Substitutions in a Minibinder Against a Leptospiraceae Dioxygenase

The target is a dioxygenase from Leptospiraceae, or possibly one domain of it.

Target sequence: MIIVEGIDYIVIPTGDLDSTVKFYSELFDFETIEERSGEFAIMGLDNVNIKLLQLSGTKGALNDTKSPVISFVLDVDDFTEAIGELESKSIQIVKGPESRDGGEFLHFLDPSGNIIEINYKES

Starting binder sequence: DSQELSEAALEALRAALREGRPARLTNSAGEPVVVDMDGLRADQTVLSARLRLFKGDWYLAVEHENPDGNVFEVVKRAYDAALNQ

Predicted starting complex, target first:
Amino acid sequence: MIIVEGIDYIVIPTGDLDSTVKFYSELFDFETIEERSGEFAIMGLDNVNIKLLQLSGTKGALNDTKSPVISFVLDVDDFTEAIGELESKSIQIVKGPESRDGGEFLHFLDPSGNIIEINYKES
Amino acid sequence: DSQELSEAALEALRAALREGRPARLTNSAGEPVVVDMDGLRADQTVLSARLRLFKGDWYLAVEHENPDGNVFEVVKRAYDAALNQ
Repeated sequence: MIIVEGIDYIVIPTGDLDSTVKFYSELFDFETIEERSGEFAIMGLDNVNIKLLQLSGTKGALNDTKSPVISFVLDVDDFTEAIGELESKSIQIVKGPESRDGGEFLHFLDPSGNIIEINYKES
Repeated sequence: DSQELSEAALEALRAALREGRPARLTNSAGEPVVVDMDGLRADQTVLSARLRLFKGDWYLAVEHENPDGNVFEVVKRAYDAALNQ
């Protein structure tokens, strides 16, 4: 048995590191904790860290399964606020918005073609 | 609450894509809506589409096949035709 104390960071494959850092900073207000040009950036938001890992010489979608690589639960009063934000940034929605078991979700693409889920759970 | 487009509506969507113009559809409430097809390419094959209502706004989910055979879905917001005149 191996005891896990928590998640250090979630690794997100990245084609263009600089544009992807800007994307997560502007959309979710992630802040860069550590960055090594051309290699990776570790970004944090409250208690959640992501590591954007640049794959050498590779761009585009890196997830063939059409499954989200991560799901962020939102703290919003109305999920349509998130939809409006995505539309204002010309972000491509690829599933939803839909209701799901007491909440709402959608999937969108980051600059590298990773599928990101955002969701809202009503209390 | 979603409604799959009839074959006739699907052909209208395909024609709009080939001609590079917005698609004009009718939602399940019988109201005309307009969908901008920006970001979809003429070399993609539209396989199916569904028009659904979510919190007062209409959305068109388009299932398409790329030339390499991969199938993807994209979602476009549909607008009230009267508001887009």

Every structure here is computed rather than measured, and every binding outcome is a prediction drawn from a modeled interface.

The starting binder is the first template, the best design so far on which a candidate is built. The first candidate changes R to T at position 52, E to V at position 73 and R to Y at position 77. Binder R52 hydrogen bonds to the backbone of target P97, E73 grazes target V94, and R77 forms a salt bridge with target E87. Predicted binding deteriorates sharply versus the template, and the candidate cannot be placed reliably on the target. Losing the arginines' polar contacts is a plausible cause, though no single substitution can be blamed.

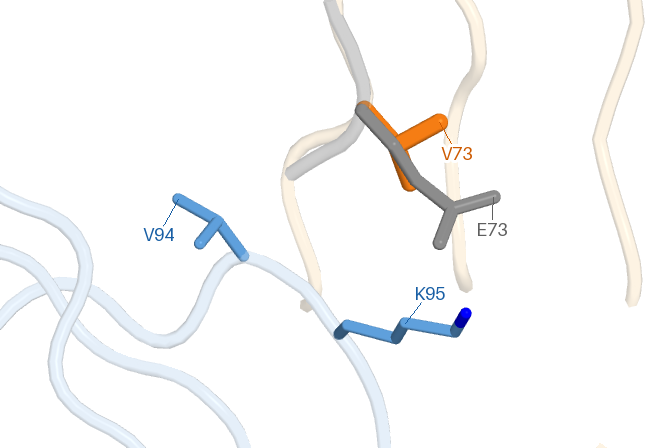
E to V at position 73, overlaid on the template's pose near target V94 and K95, with the old side chain gray, the new one orange and target residues blue. Throughout, dashed lines are the polar contacts of just the one model drawn; the description keeps to bonds found in a majority of the models.

The next substitution is V to E at position 75. Binder V75 hydrogen bonds through its backbone to target Q92 and the backbone of target I93, and rests against target I93 and K95. The binder bearing glutamate is predicted to stick far worse than the template. No dependable arrangement emerges, perhaps because a charged group is costly to shield from water where the backbones meet.

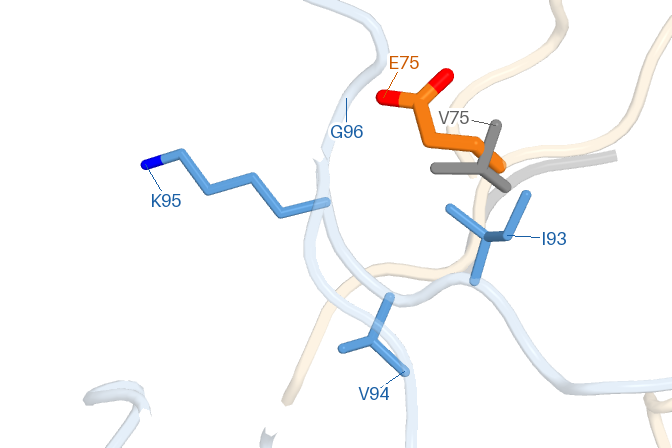
V to E at position 75, beside target I93, V94 and K95.

Another candidate combines K to R at position 55 with V to I at position 74. Binder K55, in a loop, lies against target T80 and forms a salt bridge with target E104, while V74 touches target Q92. What the pair does to predicted binding is strengthen it, and this candidate becomes the template. R55 keeps the lysine's contacts and adds a salt bridge to target D78, and I74 still meets target Q92. Arginine's broad charged group probably spans the acidic residues better, although the isoleucine may also contribute.

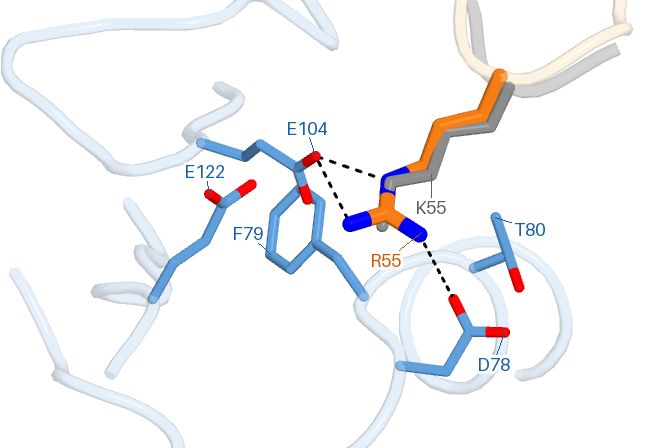
K to R at position 55, with target D78, T80 and E104.

Next come R to E at position 55 and E to H at position 73. Binder R55 bridges target D78 and E104, whereas E73 only brushes target V94 and K95. Once these substitutions are in the sequence, computed affinity is much lower. The binder's placement becomes uncertain. Repulsion between E55 and the target's acidic patch is the likeliest explanation, but the histidine's effect is not separated from it.

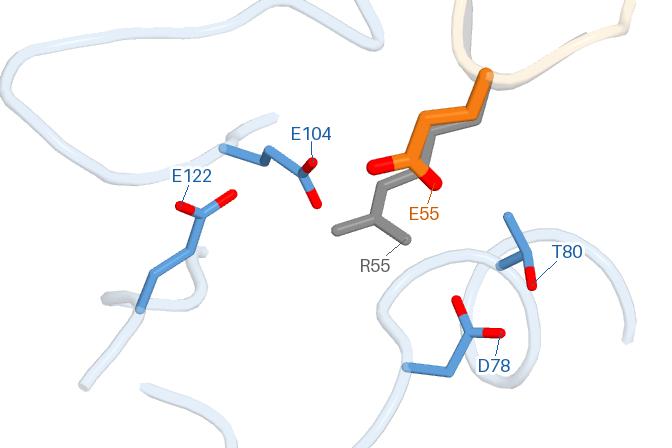
R to E at position 55, overlaid on the template's pose near target D78, T80 and E104.

The following candidate changes V to A at position 71, a strand residue whose backbone hydrogen bonds to target K66. If the binder is given this alanine, it is expected to bind far worse. No convincing complex forms in the model. The contacts do not explain this, since alanine has the same backbone groups; valine's greater preference for strands may help hold the local structure.

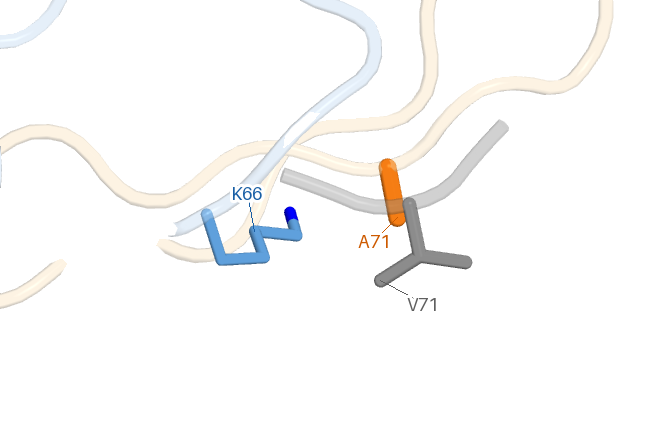
V to A at position 71, next to target K66.

Along the same strand, a candidate carries F to A at position 72, E to L at position 73 and V to I at position 75. Binder F72 lightly touches target D64 and K66, and E73 skims target V94 and K95. V75 pairs its backbone with target I93 and nestles against target I93, V94 and K95. The combined change hurts predicted binding badly and leaves the new contacts undefined. Position 75 is the most closely engaged and so a natural suspect, but removing the phenylalanine ring could also matter.

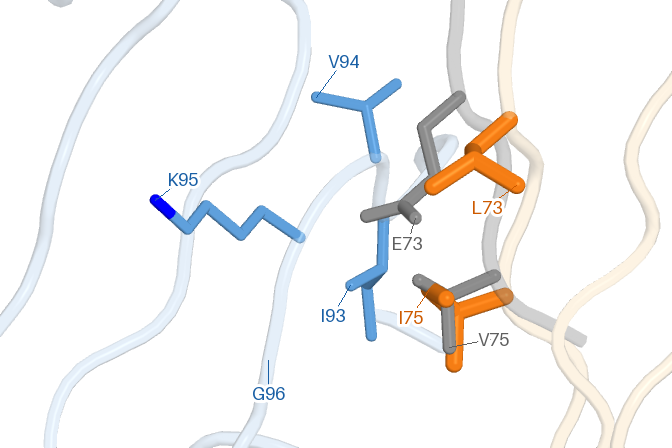
V to I at position 75 and E to L at position 73, along target I93, V94 and K95.

The next substitution is R to E at position 77, where the binder's arginine leans on target E87 and forms a salt bridge with it. Modeled binding falls steeply versus the template, with no trustworthy docking geometry. The reversal would set one carboxylate near another, probably turning attraction to this target helix into repulsion.

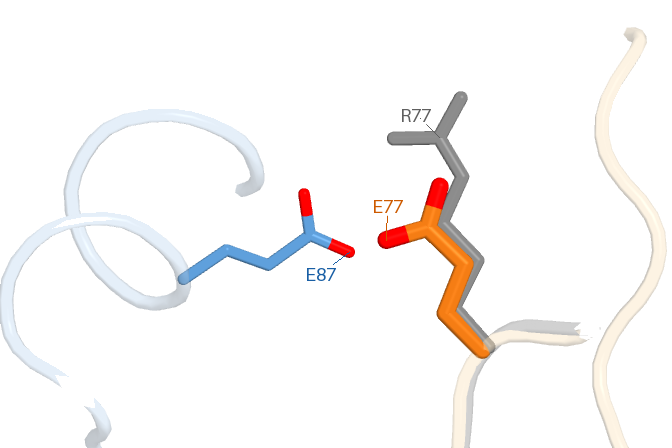
R to E at position 77, overlaid on the template's pose opposite target E87.

Another candidate changes F to V at position 54. The binder's ring projects from a strand onto target F79, I83, P97, E98 and E104. With valine there, the binder is predicted to hold the target much more weakly than the template does. Its position on the target is unresolved, but valine is presumably too short to cover the partly nonpolar surface beneath the ring.

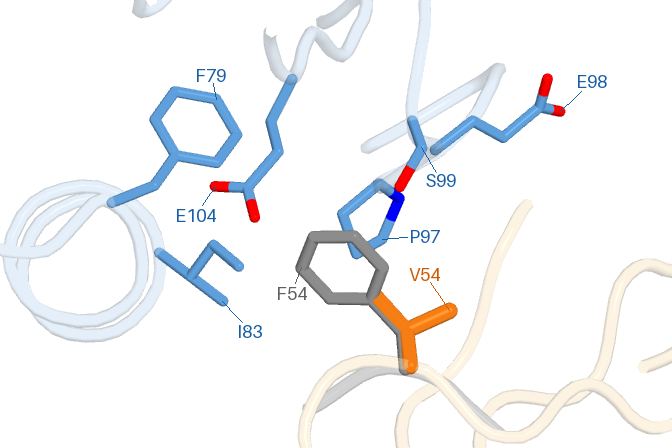
F to V at position 54, overlaid on the template's pose among target F79, I83, P97 and E104.

Now R to M at position 55 is paired with E to Q at position 73. Binder R55 has its salt bridges to target D78 and E104 and touches target T80, while E73 sits at the fringe of target V94 and K95. The effect is to leave predicted binding about as it is, and the template is kept. M55 lies against target T80 and E104 without salt bridges, and Q73 hydrogen bonds to the backbone of target V94. The new bond may offset the lost charge pairing, or packing by a long side chain may supply much of what position 55 needs.

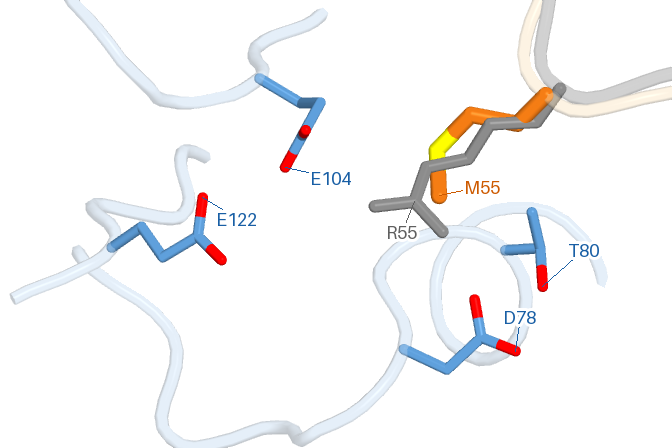
R to M at position 55, with target D78, T80 and E104.

The following substitution is Y to W at position 59, a strand site where the template's tyrosine rests on target P97. Once tryptophan is in the sequence, predicted affinity is higher, and this candidate becomes the template. W59 reaches target I83 and I93 as well as P97, while binder F54 loses touch with target F79 and I83. The larger ring appears to cover enough hydrophobic surface to outweigh that loss.

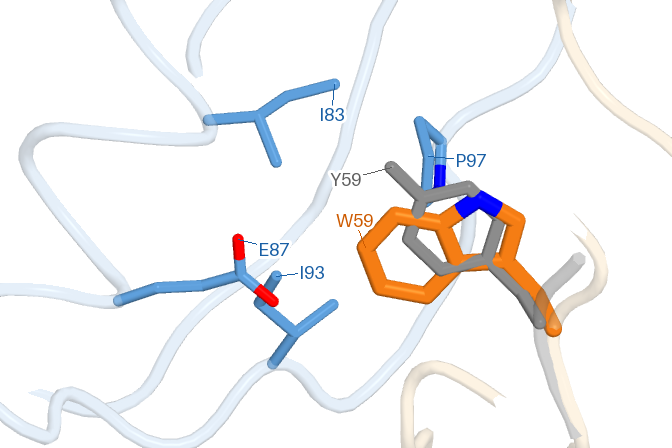
Y to W at position 59, with target I83, E87, I93 and P97.

The next candidate makes R to F at position 52, F to W at position 54 and V to I at position 75. Binder R52 bonds to the backbone of target P97 and touches target E98. F54 lies on target P97, E98 and E104, and V75 holds the target stretch from Q92 to K95. Given these substitutions, the binder is expected to bind far worse. The model settles on no clear complex. Added bulk at position 54 or 75, or the lost arginine hydrogen bond, could be responsible.

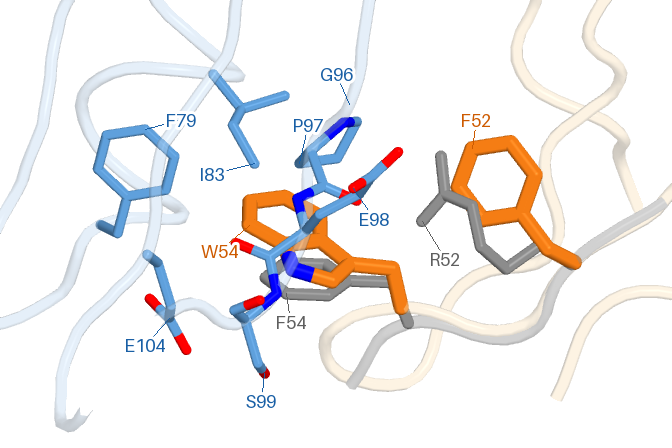
F to W at position 54 and R to F at position 52, overlaid on the template's pose near target I83, P97 and E98.

A related candidate has F to W at position 54, G to D at position 56 and V to I at position 75. Binder F54 and V75 make the contacts just described, and G56, in a loop, has no lasting contact with the target. This change greatly hurts computed binding, and the interface cannot be modeled with confidence. Aspartate might strain the loop, but the substitutions shared with the previous candidate also come under suspicion.

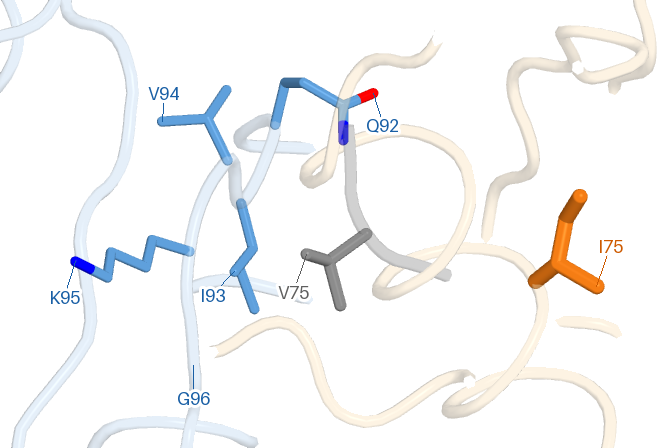
V to I at position 75, overlaid on the template's pose along target Q92 through G96.

Then R to F at position 52 and F to W at position 54 are made with nothing else, replacing binder residues that both contact target P97 and E98. Predicted binding holds roughly steady versus the template, which stays in place. F52 loses the hydrogen bond and only grazes target G96 and P97, while W54 keeps the old ring's contacts and adds target F79, T80 and I83. A gain and a loss may be cancelling. The same pair fares far worse when I75 accompanies it, which implicates the isoleucine.

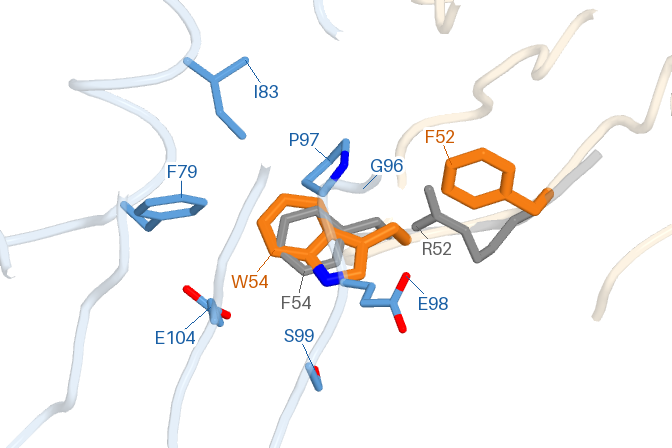
F to W at position 54 and R to F at position 52, with target F79, I83, G96 and P97.

Another candidate combines R to F at position 52, R to K at position 55 and V to S at position 75. Binder R52 bonds to the backbone of target P97, R55 pairs with target D78 and E104, and V75 sits against target I93, V94 and K95. The binder bearing this set is predicted to stick far worse than the template. No reliable contacts can be assigned. Because F52 and K55 each occur in designs that keep a defined interface, the small polar serine is the leading suspect, probably through lost packing.

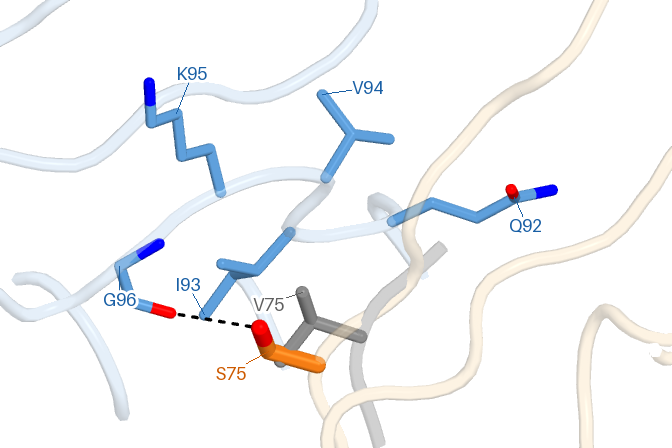
V to S at position 75, beside target Q92 through G96.

Next, V to I at position 75 is made alone, at the valine whose backbone bonds to target Q92 and I93. What this does to modeled binding is weaken it severely. The binder no longer has a well-defined position on the target, although isoleucine is also hydrophobic and branched and is just one carbon larger. Together with the glutamate and serine results, this suggests a snug site that selects for valine's size as well as its nonpolar character.

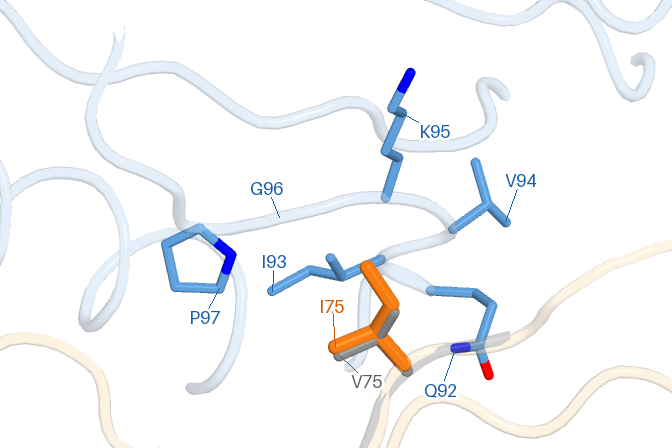
V to I at position 75, overlaid on the template's pose beside target Q92 through P97.

The following candidate changes R to Q at position 55 and W to Y at position 59. Binder R55 bridges target D78 and E104, and W59 covers target I83, I93 and P97. With both substitutions in the sequence, expected affinity is much lower. Q55 offers a hydrogen bond to target E104 in place of the salt bridges, and Y59 misses target I93. Elsewhere, binder V75 loses its bond to target Q92 and its packing against target V94, while binder R77 gains packing against target E87. Weaker charge pairing and less ring coverage probably combine.

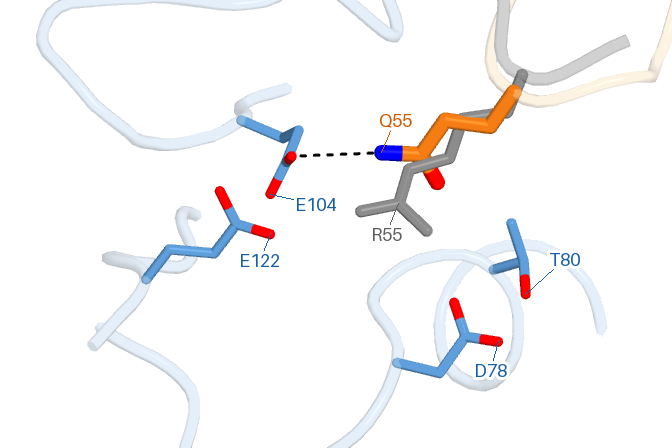
R to Q at position 55, with target D78, T80 and E104.

Another candidate brings together R to P at position 41, F to W at position 54 and H to I at position 64. Binder F54 rests on target P97, E98 and E104, whereas R41, in a loop, and H64, in a strand, make no persistent target contact. If the binder is given this set, it is predicted to bind better, so the candidate becomes the template. W54 adds packing against target I83 and a hydrogen bond to target S99, and binder K76 gains a hydrogen bond to target Q92. Tryptophan's wider ring and its NH group offer a plausible reason. P41 and I64 still make no steady contact, but they could contribute by shaping the binder.

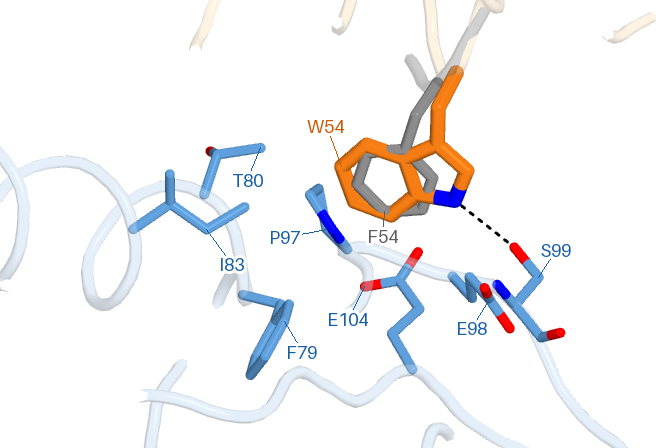
F to W at position 54, among target I83, P97, E98, S99 and E104.

The next substitution is E to R at position 73, where the binder's glutamate just brushes target V94. The change is about neutral for predicted binding and is not carried forward. R73 lies against target V94 but brings its positive charge close to target K95, and binder R52 loses a hydrogen bond to the backbone of target G96. These costs may balance the added packing.

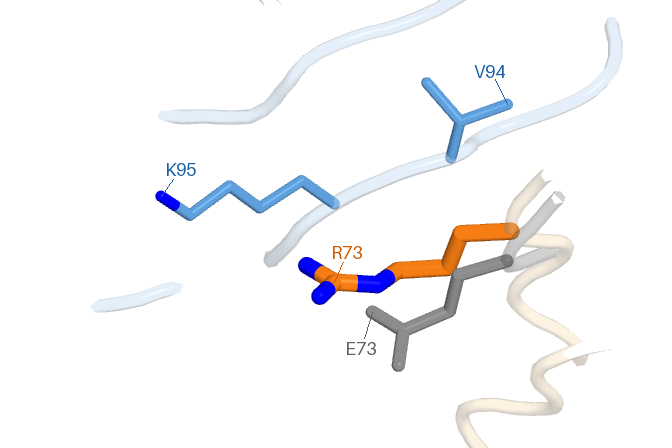
E to R at position 73, near target V94 and K95.

The best design overall is the last template, whose interface is modeled with confidence and whose predicted binding is far better than the starting binder's. It carries R to P at position 41, F to W at position 54, K to R at position 55, Y to W at position 59, H to I at position 64 and V to I at position 74.

Final binder sequence: DSQELSEAALEALRAALREGRPARLTNSAGEPVVVDMDGLPADQTVLSARLRLWRGDWWLAVEIENPDGNVFEIVKRAYDAALNQ

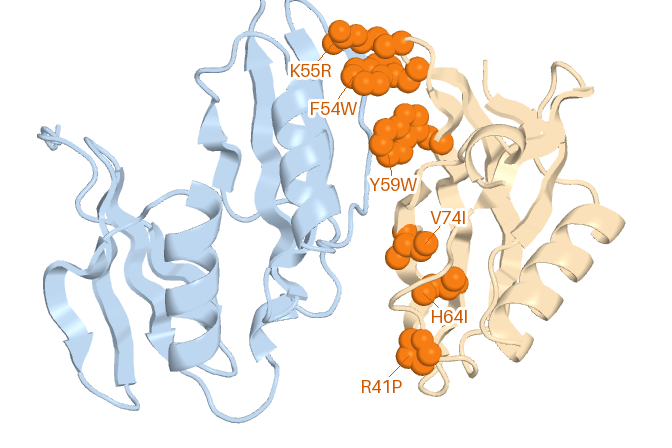
The whole final complex, with the target pale blue, the binder pale orange and the side chains that differ from the start as orange spheres.

For this target, the predictions favor a binder strand laid along target Q92 to K95, with valine at position 75 pairing its backbone with target I93. Every candidate that replaces this valine fares far worse, even with isoleucine. Binder I74 and K76 contact target Q92, valine is preferred to alanine at position 71, and position 73 tolerates glutamate, glutamine or arginine. Over target I83 and P97, the predictions favor large aromatic side chains: tryptophan at position 59, and phenylalanine or tryptophan rather than valine at position 54.

Around this core, they favor arginine at position 77 facing target E87 and at position 55 facing target D78 and E104, although methionine serves at 55 when paired with Q73. Binder R52 supplies hydrogen bonding to the target backbone, but phenylalanine is tolerated there when introduced with W54. The things to avoid are acidic side chains opposite the target's acidic residues, smaller side chains on its hydrophobic patch, and departures from valine at position 75.